User: The target is a DUF4830 domain-containing protein from Bacillales.

Target sequence: MRSKGIYFISLILLLVACSAQENEQHNKYLSEYGWHAKKLLAKETFVLKMPEELLVNYEANALFFFREYEGEEVTQFLYLLKERDTERERLKAVIYECNGEIIGGHGILPNWIPGIFRLEDKERLQEDKKI

Starting nanobody, numbered sequentially: QVQLVESGGGLVQAGGSLRLSCGASGTISSTWLVGWYRQASGKQRELVASILGLVLRAYADSVKGRFTISRDNAKNTVYLQMNSLKPEDTAVYYCKAYRATKGGTYDYWGQGTQVTVSS

Folding the sequences together gives this model.
């Protein structure tokens, strides 16, 4: 019981440490574009392999890095941001990783469909009065 | 084996809304890529919207701002919310589920559901 309890506590500490490192890396990445994460909402891992027509569709929505990582396992991290739109709803951001390294990301505007934006576009969004 | 069944189509006035559902007989987890396609009479099938993972959504330019794709993993269902419908949205709508693994790729089509938008 105590040895299993100690092992369980040690495993939890390792998982918390990994999560803290991911948060710190992601916060740094987002902050380079002027964004600040508030909370990780979800994460999902999948094999990035898709028909050409769908790949072209994602590229038309400014997600160009997918071709480079075809066939790889990619992890998608969804964040709630501290920043809000003009209606005071918080924005979201998505970070993509492959083999523990950030390979790209984008933002999400809550009141637009699809609302996908490039992380480097903060000033343009402000000028367009979307945030 | 996965079978997909679309529902929610019908006749609607321009400016109206419909929600299409794509239900699956097997699990279509968030790791599946799901797309909605449409085919108007005499035209080629075109991609309308897609969702991969939790939130990676993309849309054809003709439907941006009006259509929303979403996923409910608990119900094993993908939705297409269609707002501000126009007569040019009239088509048979199909869902397609696609999964890639290291061992291979799989795709499945639904039978389609008719959407008719009257002027």
């Amino acid at each position: 019981m105590r040895s299993k309890g100690i092992y369980f506590i040690s495993l939890i500490l390792l998982l918390v440490a990994c999560s803290a490192q991911e948060n710190e890396q992601h916060n740094k990445y987002l902050s380079e574009y002027g964004w600040h994460a508030k909370k990780l909402l979800a994460k999902e891992t999948f094999v990035l392999k898709m028909p050409e027509e769908l790949l072209v569709n994602y590229e038309a929505n400014a997600l160009f890095f997918f071709r480079e990582y075809e066939g790889e396992e990619v992890t998608q991290f969804l964040y709630l941001l501290k920043e809000r739109d003009t209606e005071r709803e918080r924005l979201k951001a998505v970070i993509y990783e492959c083999n523990g390294e950030i390979i790209g990301g984008h933002g999400i505007l809550p009141n637009w469909i699809p609302g996908i934006f490039r992380l480097e576009d903060k000033e343009r969004l402000q000028e367009d009065k979307k945030i | 084996q996965v079978q997909l069944v679309e529902s929610g189509g019908g006749l609607v006035q321009a400016g109206g809304s419909l929600r299409l559902s794509c239900g699956a007989s097997g699990t279509i987890s968030s790791t599946w890529l799901v797309g909605w396609y449409r085919q108007a009479s005499g035209k080629q099938r075109e991609l309308v919207a897609s969702i991969l993972g939790l939130v990676l959504r993309a849309y054809a330019d003709s439907v941006k701002g009006r259509f929303t794709i979403s996923r409910d993993n608990a119900k094993n269902t993908v939705y297409l919310q269609m707002n501000s419908l126009k007569p040019e949205d009239t088509a048979v709508y199909y869902c397609k589920a696609y999964r890639a693994t290291k061992g291979g790729t799989y795709d499945y089509w639904g039978q389609g559901t008719q959407v008719t938008v009257s002027s």

Advisor: All structures and binding outcomes here come from computation; none is measured.

User: The first candidate is S50N, in the nanobody's CDR2. Ser50 hydrogen-bonds to the target's Tyr58. Is binding diminished?

Advisor: No, predicted binding is undiminished. Asn50 loses that bond, but the backbone of binder Val55 gains one to Tyr58, perhaps compensating. The starting design remains the template.

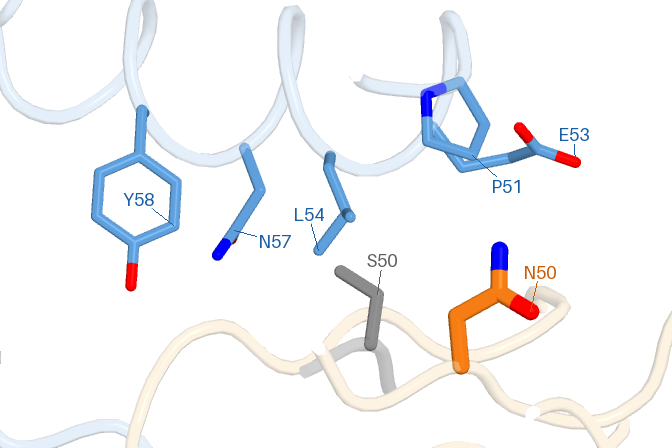
S50N near target Glu53 and Tyr58, with the old side chain gray, the new one orange and target residues blue. Here and below, any dashes link polar atoms that lie close in one sampled model; a bond that most other predictions lack is treated as absent in the text.

User: Next come S30D, G53N and L56M together. Ser30 hydrogen-bonds to target Glu44, Gly53 grazes Phe46 and Gln76, and Leu56 lies against Tyr58, Leu63 and Phe66. Does this candidate hold on more tightly?

Advisor: Seemingly not; its predicted grip loosens, with no reliable pose. Asp30 might repel Glu44, but no single swap can be blamed.

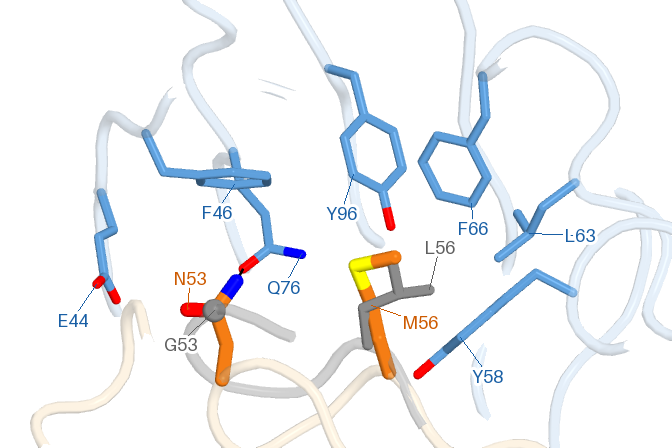
L56M and G53N near target Phe46, Tyr58 and Phe66.

User: Is L56Q alone, at that same nonpolar contact, bad news for binding?

Advisor: Yes, modelled binding suffers, and the pose is uncertain. A polar amide probably suits the target's greasy patch less than leucine does.

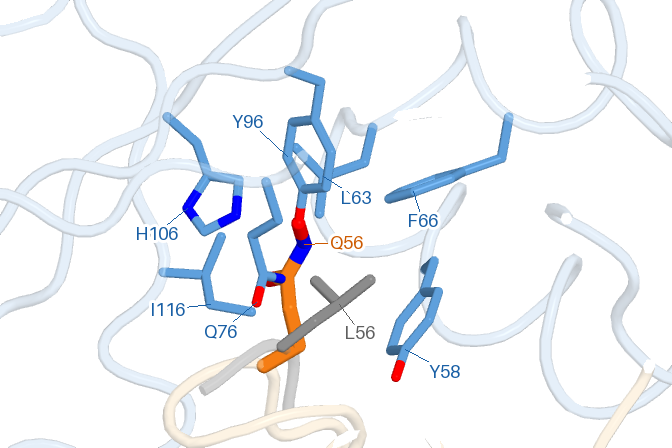
L56Q near target Tyr58, Leu63 and Phe66.

User: In CDR3, Tyr98 rests on target Pro51. Does Y98E reduce affinity?

Advisor: No, predicted affinity increases, and this becomes the template. Glu98 finds no stable partner here, so contacts don't explain the gain, though the target's nearby Lys49 may favor a negative charge.

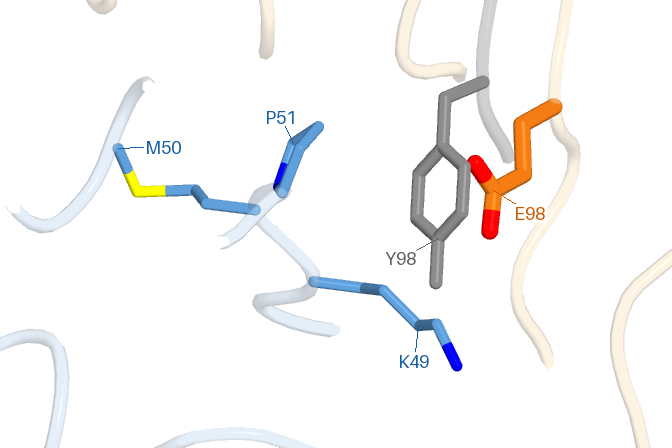
Y98E near target Lys49 and Pro51.

User: In this template, CDR2's Tyr59 has no lasting target contact. Is binding diminished by Y59A?

Advisor: Yes, diminished in the prediction. Ala59 only brushes target Glu53 and Asn57, while binder Asp61 comes close to the like-charged Glu53. That repulsion may contribute.

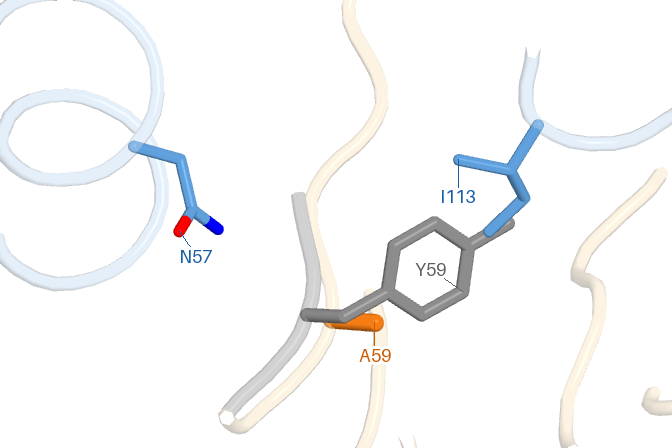
Y59A near target Asn57 and Ile113.

User: CDR2's Val55 nestles against target Leu78, Val94 and Ile108. Does the V55T variant hold on more tightly?

Advisor: Seemingly yes, by the prediction, making it the template. Thr55 still touches Leu78 and Ile108, and hydrogen-bonds to target Gln76 and, through its backbone, Tyr58. Threonine likely works by keeping valine's branched shape while adding a hydroxyl.

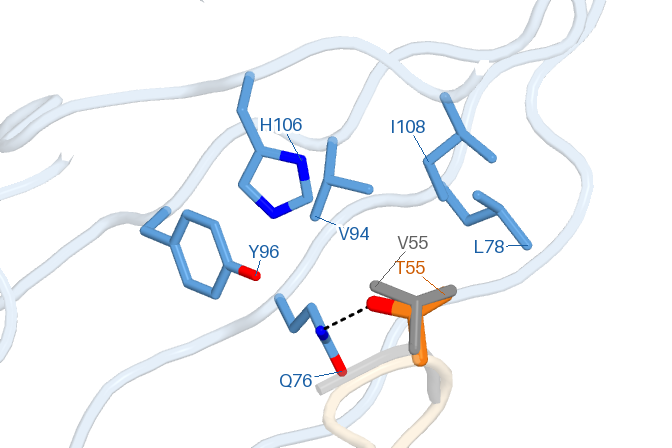
V55T near target Gln76, Leu78 and Ile108.

User: Leu52, also in CDR2, leans on target Phe46. Is L52P bad news?

Advisor: Yes, predicted binding suffers badly, and no dependable pose emerges. Proline restricts the backbone and lacks an amide hydrogen, so it may distort the loop.

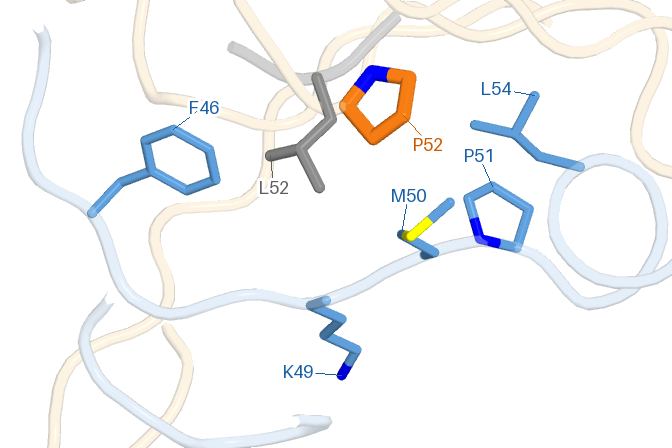
L52P near target Phe46 and Met50.

User: CDR3's Ala100 touches target Val47 and Lys49. Does A100E reduce affinity?

Advisor: Yes, computed affinity decreases. Glu100 touches the same pair without forming a salt bridge to Lys49, so its charge may go unrewarded.

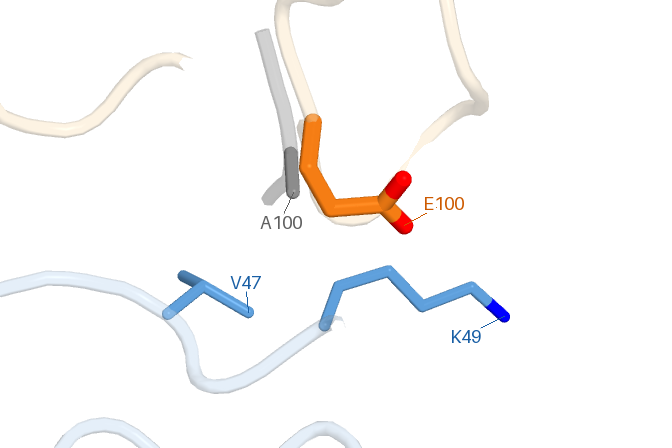
A100E near target Val47 and Lys49.

User: Is binding diminished with A100V at that spot instead?

Advisor: No, it is predicted to be about the same. Val100 keeps both contacts, suggesting that a compact nonpolar side chain fits. The template retains alanine.

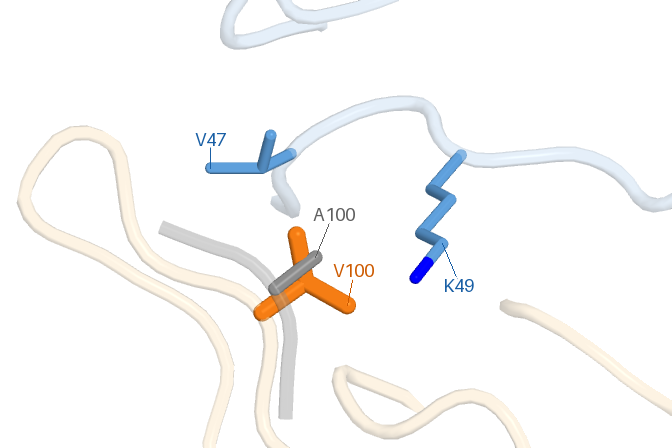
A100V near target Val47 and Lys49.

User: Now L33Y, L52F and L54I. CDR1's Leu33 touches target Pro51, and Leu52 touches Phe46. Binder Leu54 lies along target Ala42, Lys43 and Glu44, with a backbone hydrogen bond to Gln76. Is the hold tighter?

Advisor: Seemingly not; the modelled grip loosens greatly. Those contacts persist and Phe52 also reaches target Leu48 and Met50, but binder Thr55 loses its backbone bond to Tyr58. Added bulk may displace CDR2, though the swaps can't be separated.

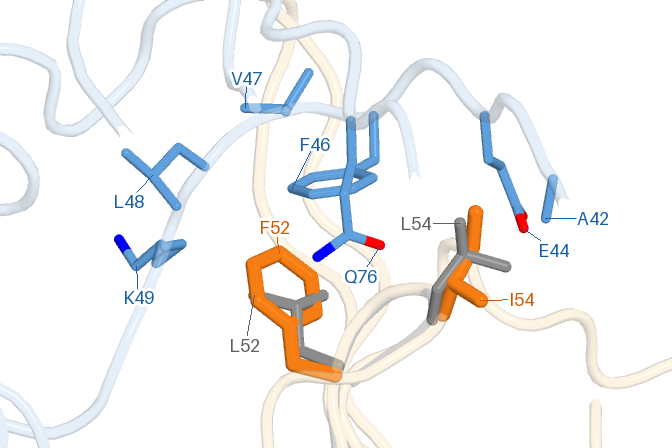
L54I and L52F near target Glu44, Phe46 and Gln76.

User: What about S29Y, L52Y and T101G? Ser29 grazes target Glu44, Leu52 contacts Phe46, and Thr101 skims Val47. Bad news?

Advisor: Yes, predicted binding suffers greatly, without a trustworthy pose. Again a ring replaces Leu52, hinting at crowding, but the other swaps could be responsible.

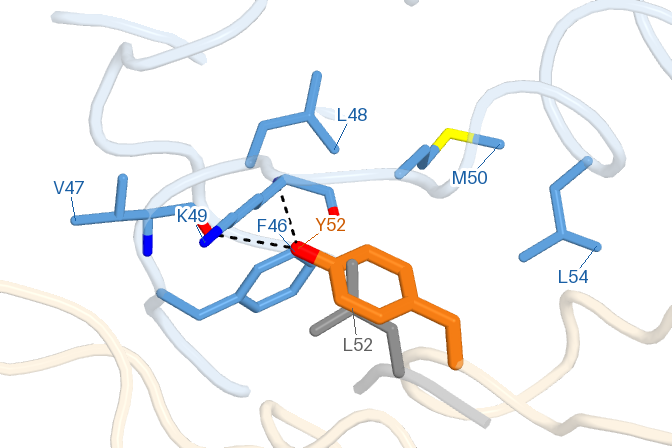
L52Y near target Phe46, Leu48 and Met50.

User: Take S30T, L54I and T55K. Ser30 bonds to target Glu44, binder Leu54 lines Ala42 through Glu44, and Thr55 bonds to Tyr58 and Gln76 beside Leu78 and Ile108. Do they reduce affinity?

Advisor: Yes, expected affinity drops sharply, and the pose is unresolved. A long, charged lysine plausibly fits threonine's largely nonpolar niche poorly, although it isn't tested alone.

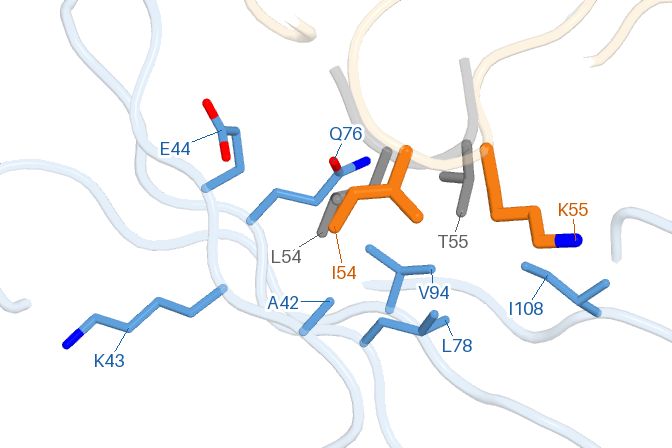
L54I and T55K near target Gln76, Leu78 and Ile108.

User: Then T31R, T105S and D107E. CDR1's Thr31 touches target Glu44 and Phe46. In CDR3, Thr105 grazes Lys49 and Asp107 has no stable contact. Is binding diminished?

Advisor: No, predicted binding is enhanced, and all three enter the template. Arg31 forms a salt bridge with target Glu44 and hydrogen-bonds to the Thr45 backbone, while binder Ser30 loses its bond to Glu44. Ser105 and Glu107 add no contacts, so arginine is the likeliest contributor, though that is unproven.

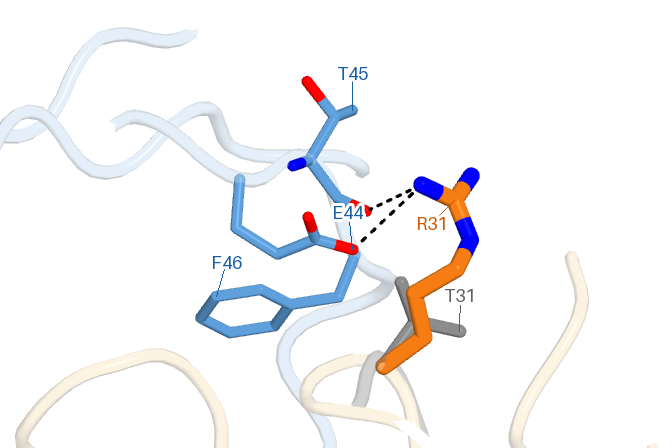
T31R near target Glu44, Thr45 and Phe46.

User: Ala100 still sits against target Val47 and Lys49. Does the A100R variant hold on more tightly?

Advisor: Seemingly not; its computed grip loosens. Arg100 loses Val47 and brings positive charge close to Lys49. Since glutamate also fares worse, long charged side chains of either sign appear unsuitable.

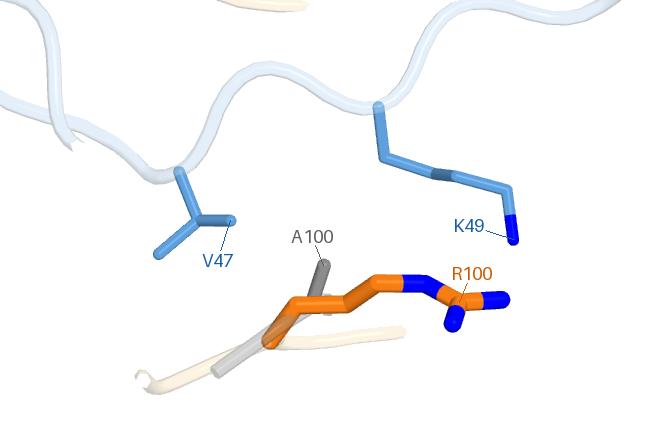
A100R near target Val47 and Lys49.

User: CDR2's Arg57 bonds to target Tyr58 through its backbone. Is R57W bad news?

Advisor: Yes, binding suffers in the model. Trp57 keeps that bond, adds another to target Asn57, and touches Ile108 and Pro114. These extra contacts leave the decline unexplained.

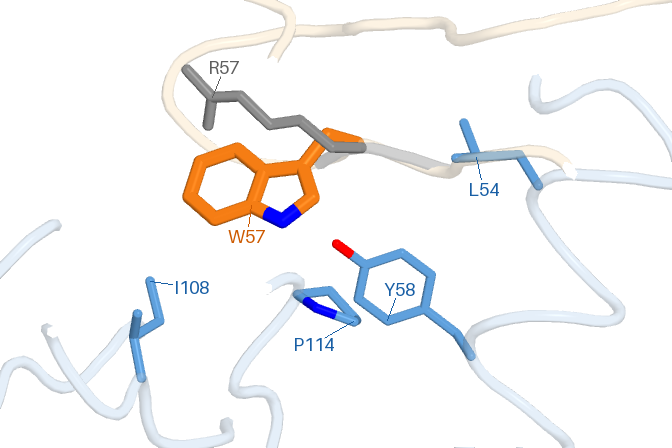
R57W near target Tyr58, Ile108 and Pro114.

User: Its neighbor Ala58 presses on Leu54 and Asn57 in a target helix. Does A58G reduce affinity?

Advisor: No, predicted affinity increases, so Gly58 joins the template. It scarcely touches either residue, while the binder's framework Leu47 gains contact with target Pro51. Removing the methyl group may let the surfaces settle closer.

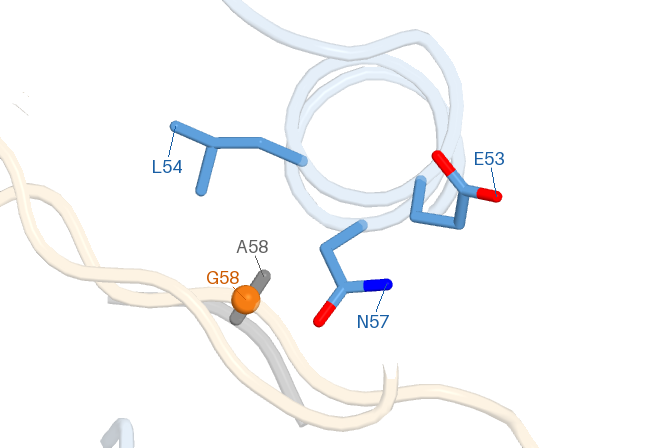
A58G near target Leu54 and Asn57.

User: With Gly58 just skimming that helix, is binding diminished by G58T?

Advisor: Yes, predicted binding is greatly diminished. Thr58 presses on target Leu54 and Asn57, binder Leu47 loses Pro51, and binder Tyr59 loses a backbone bond to Asn57. Together with alanine's result, this suggests there is little room for a side chain.

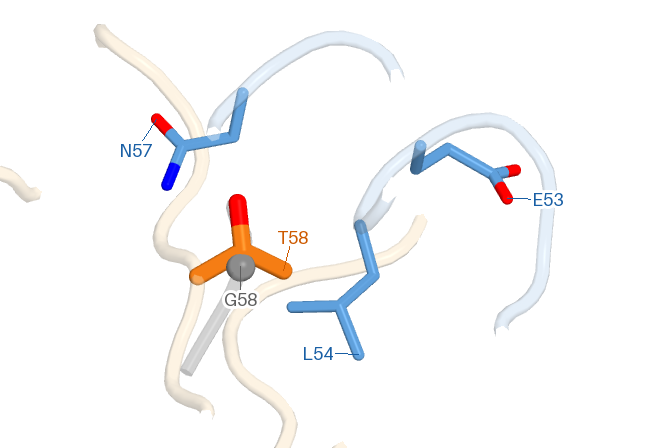
G58T near target Leu54 and Asn57.

User: Thr55 bonds to target Tyr58 and Gln76 and touches Leu78, Val94 and Ile108. Does the T55G variant hold on more tightly?

Advisor: Seemingly not; the predicted grip loosens. Only the backbone bond to Tyr58 survives, so the side chain's packing and hydroxyl probably matter. Thr55 stays.

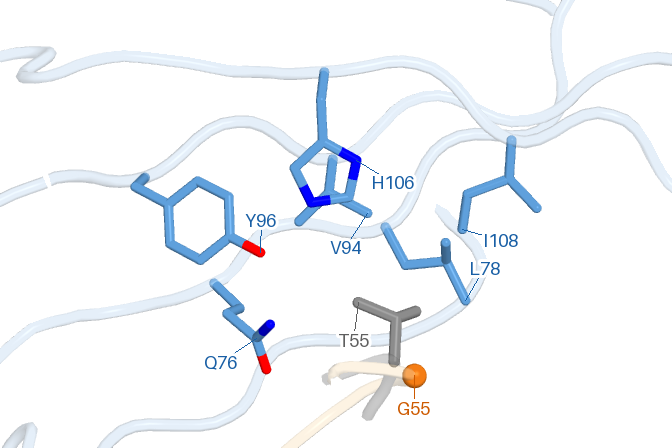
T55G near target Gln76, Leu78, Val94 and Ile108.

User: Which design is best overall?

Advisor: The template carrying T31R, V55T, A58G, Y98E, T105S and D107E. It is predicted to bind far better than the start, with a confidently modelled interface.

Its sequence: QVQLVESGGGLVQAGGSLRLSCGASGTISSRWLVGWYRQASGKQRELVASILGLTLRGYADSVKGRFTISRDNAKNTVYLQMNSLKPEDTAVYYCKAERATKGGSYEYWGQGTQVTVSS

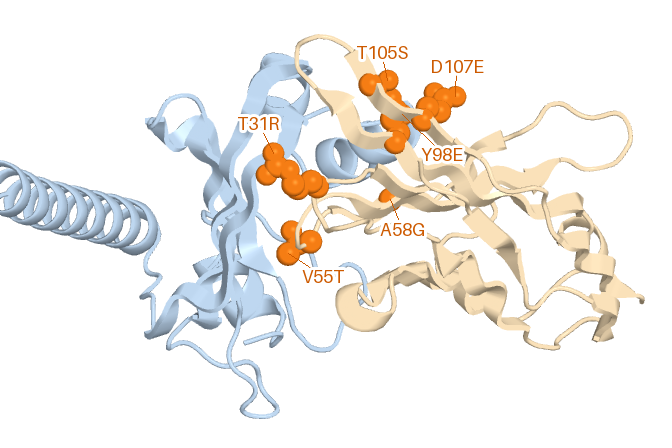
The final complex, with the target pale blue, the binder pale orange and side chains that differ from the start as orange spheres.

User: What does this target want from a binder?

Advisor: The predictions favor an interface centered on CDR2. Binder Leu52 and Leu56 cover target Phe46, with Leu56 also reaching Met50, Tyr58 and Phe66, while binder Leu54 lines the strand from Ala42 to Glu44. Position 55 suits threonine, small and branched with a hydroxyl for target Gln76, and position 58 suits glycine. Backbone hydrogen bonds tie this stretch to target Asn57, Tyr58 and Gln76.

On the flanks, the favored design pairs opposite charges: binder Arg31 with target Glu44, and binder Glu98 with target Lys49, a salt bridge present in the final model. Binder position 100 does best small and nonpolar.

In the binder, the predictions argue against proline at 52, glutamine at 56, glycine at 55, bulk at 58, long charged side chains at 100, and replacing Tyr59 with alanine or Arg57 with tryptophan. Rings at 52, isoleucine at 54 and lysine at 55 are also suspect, though seen only alongside other swaps.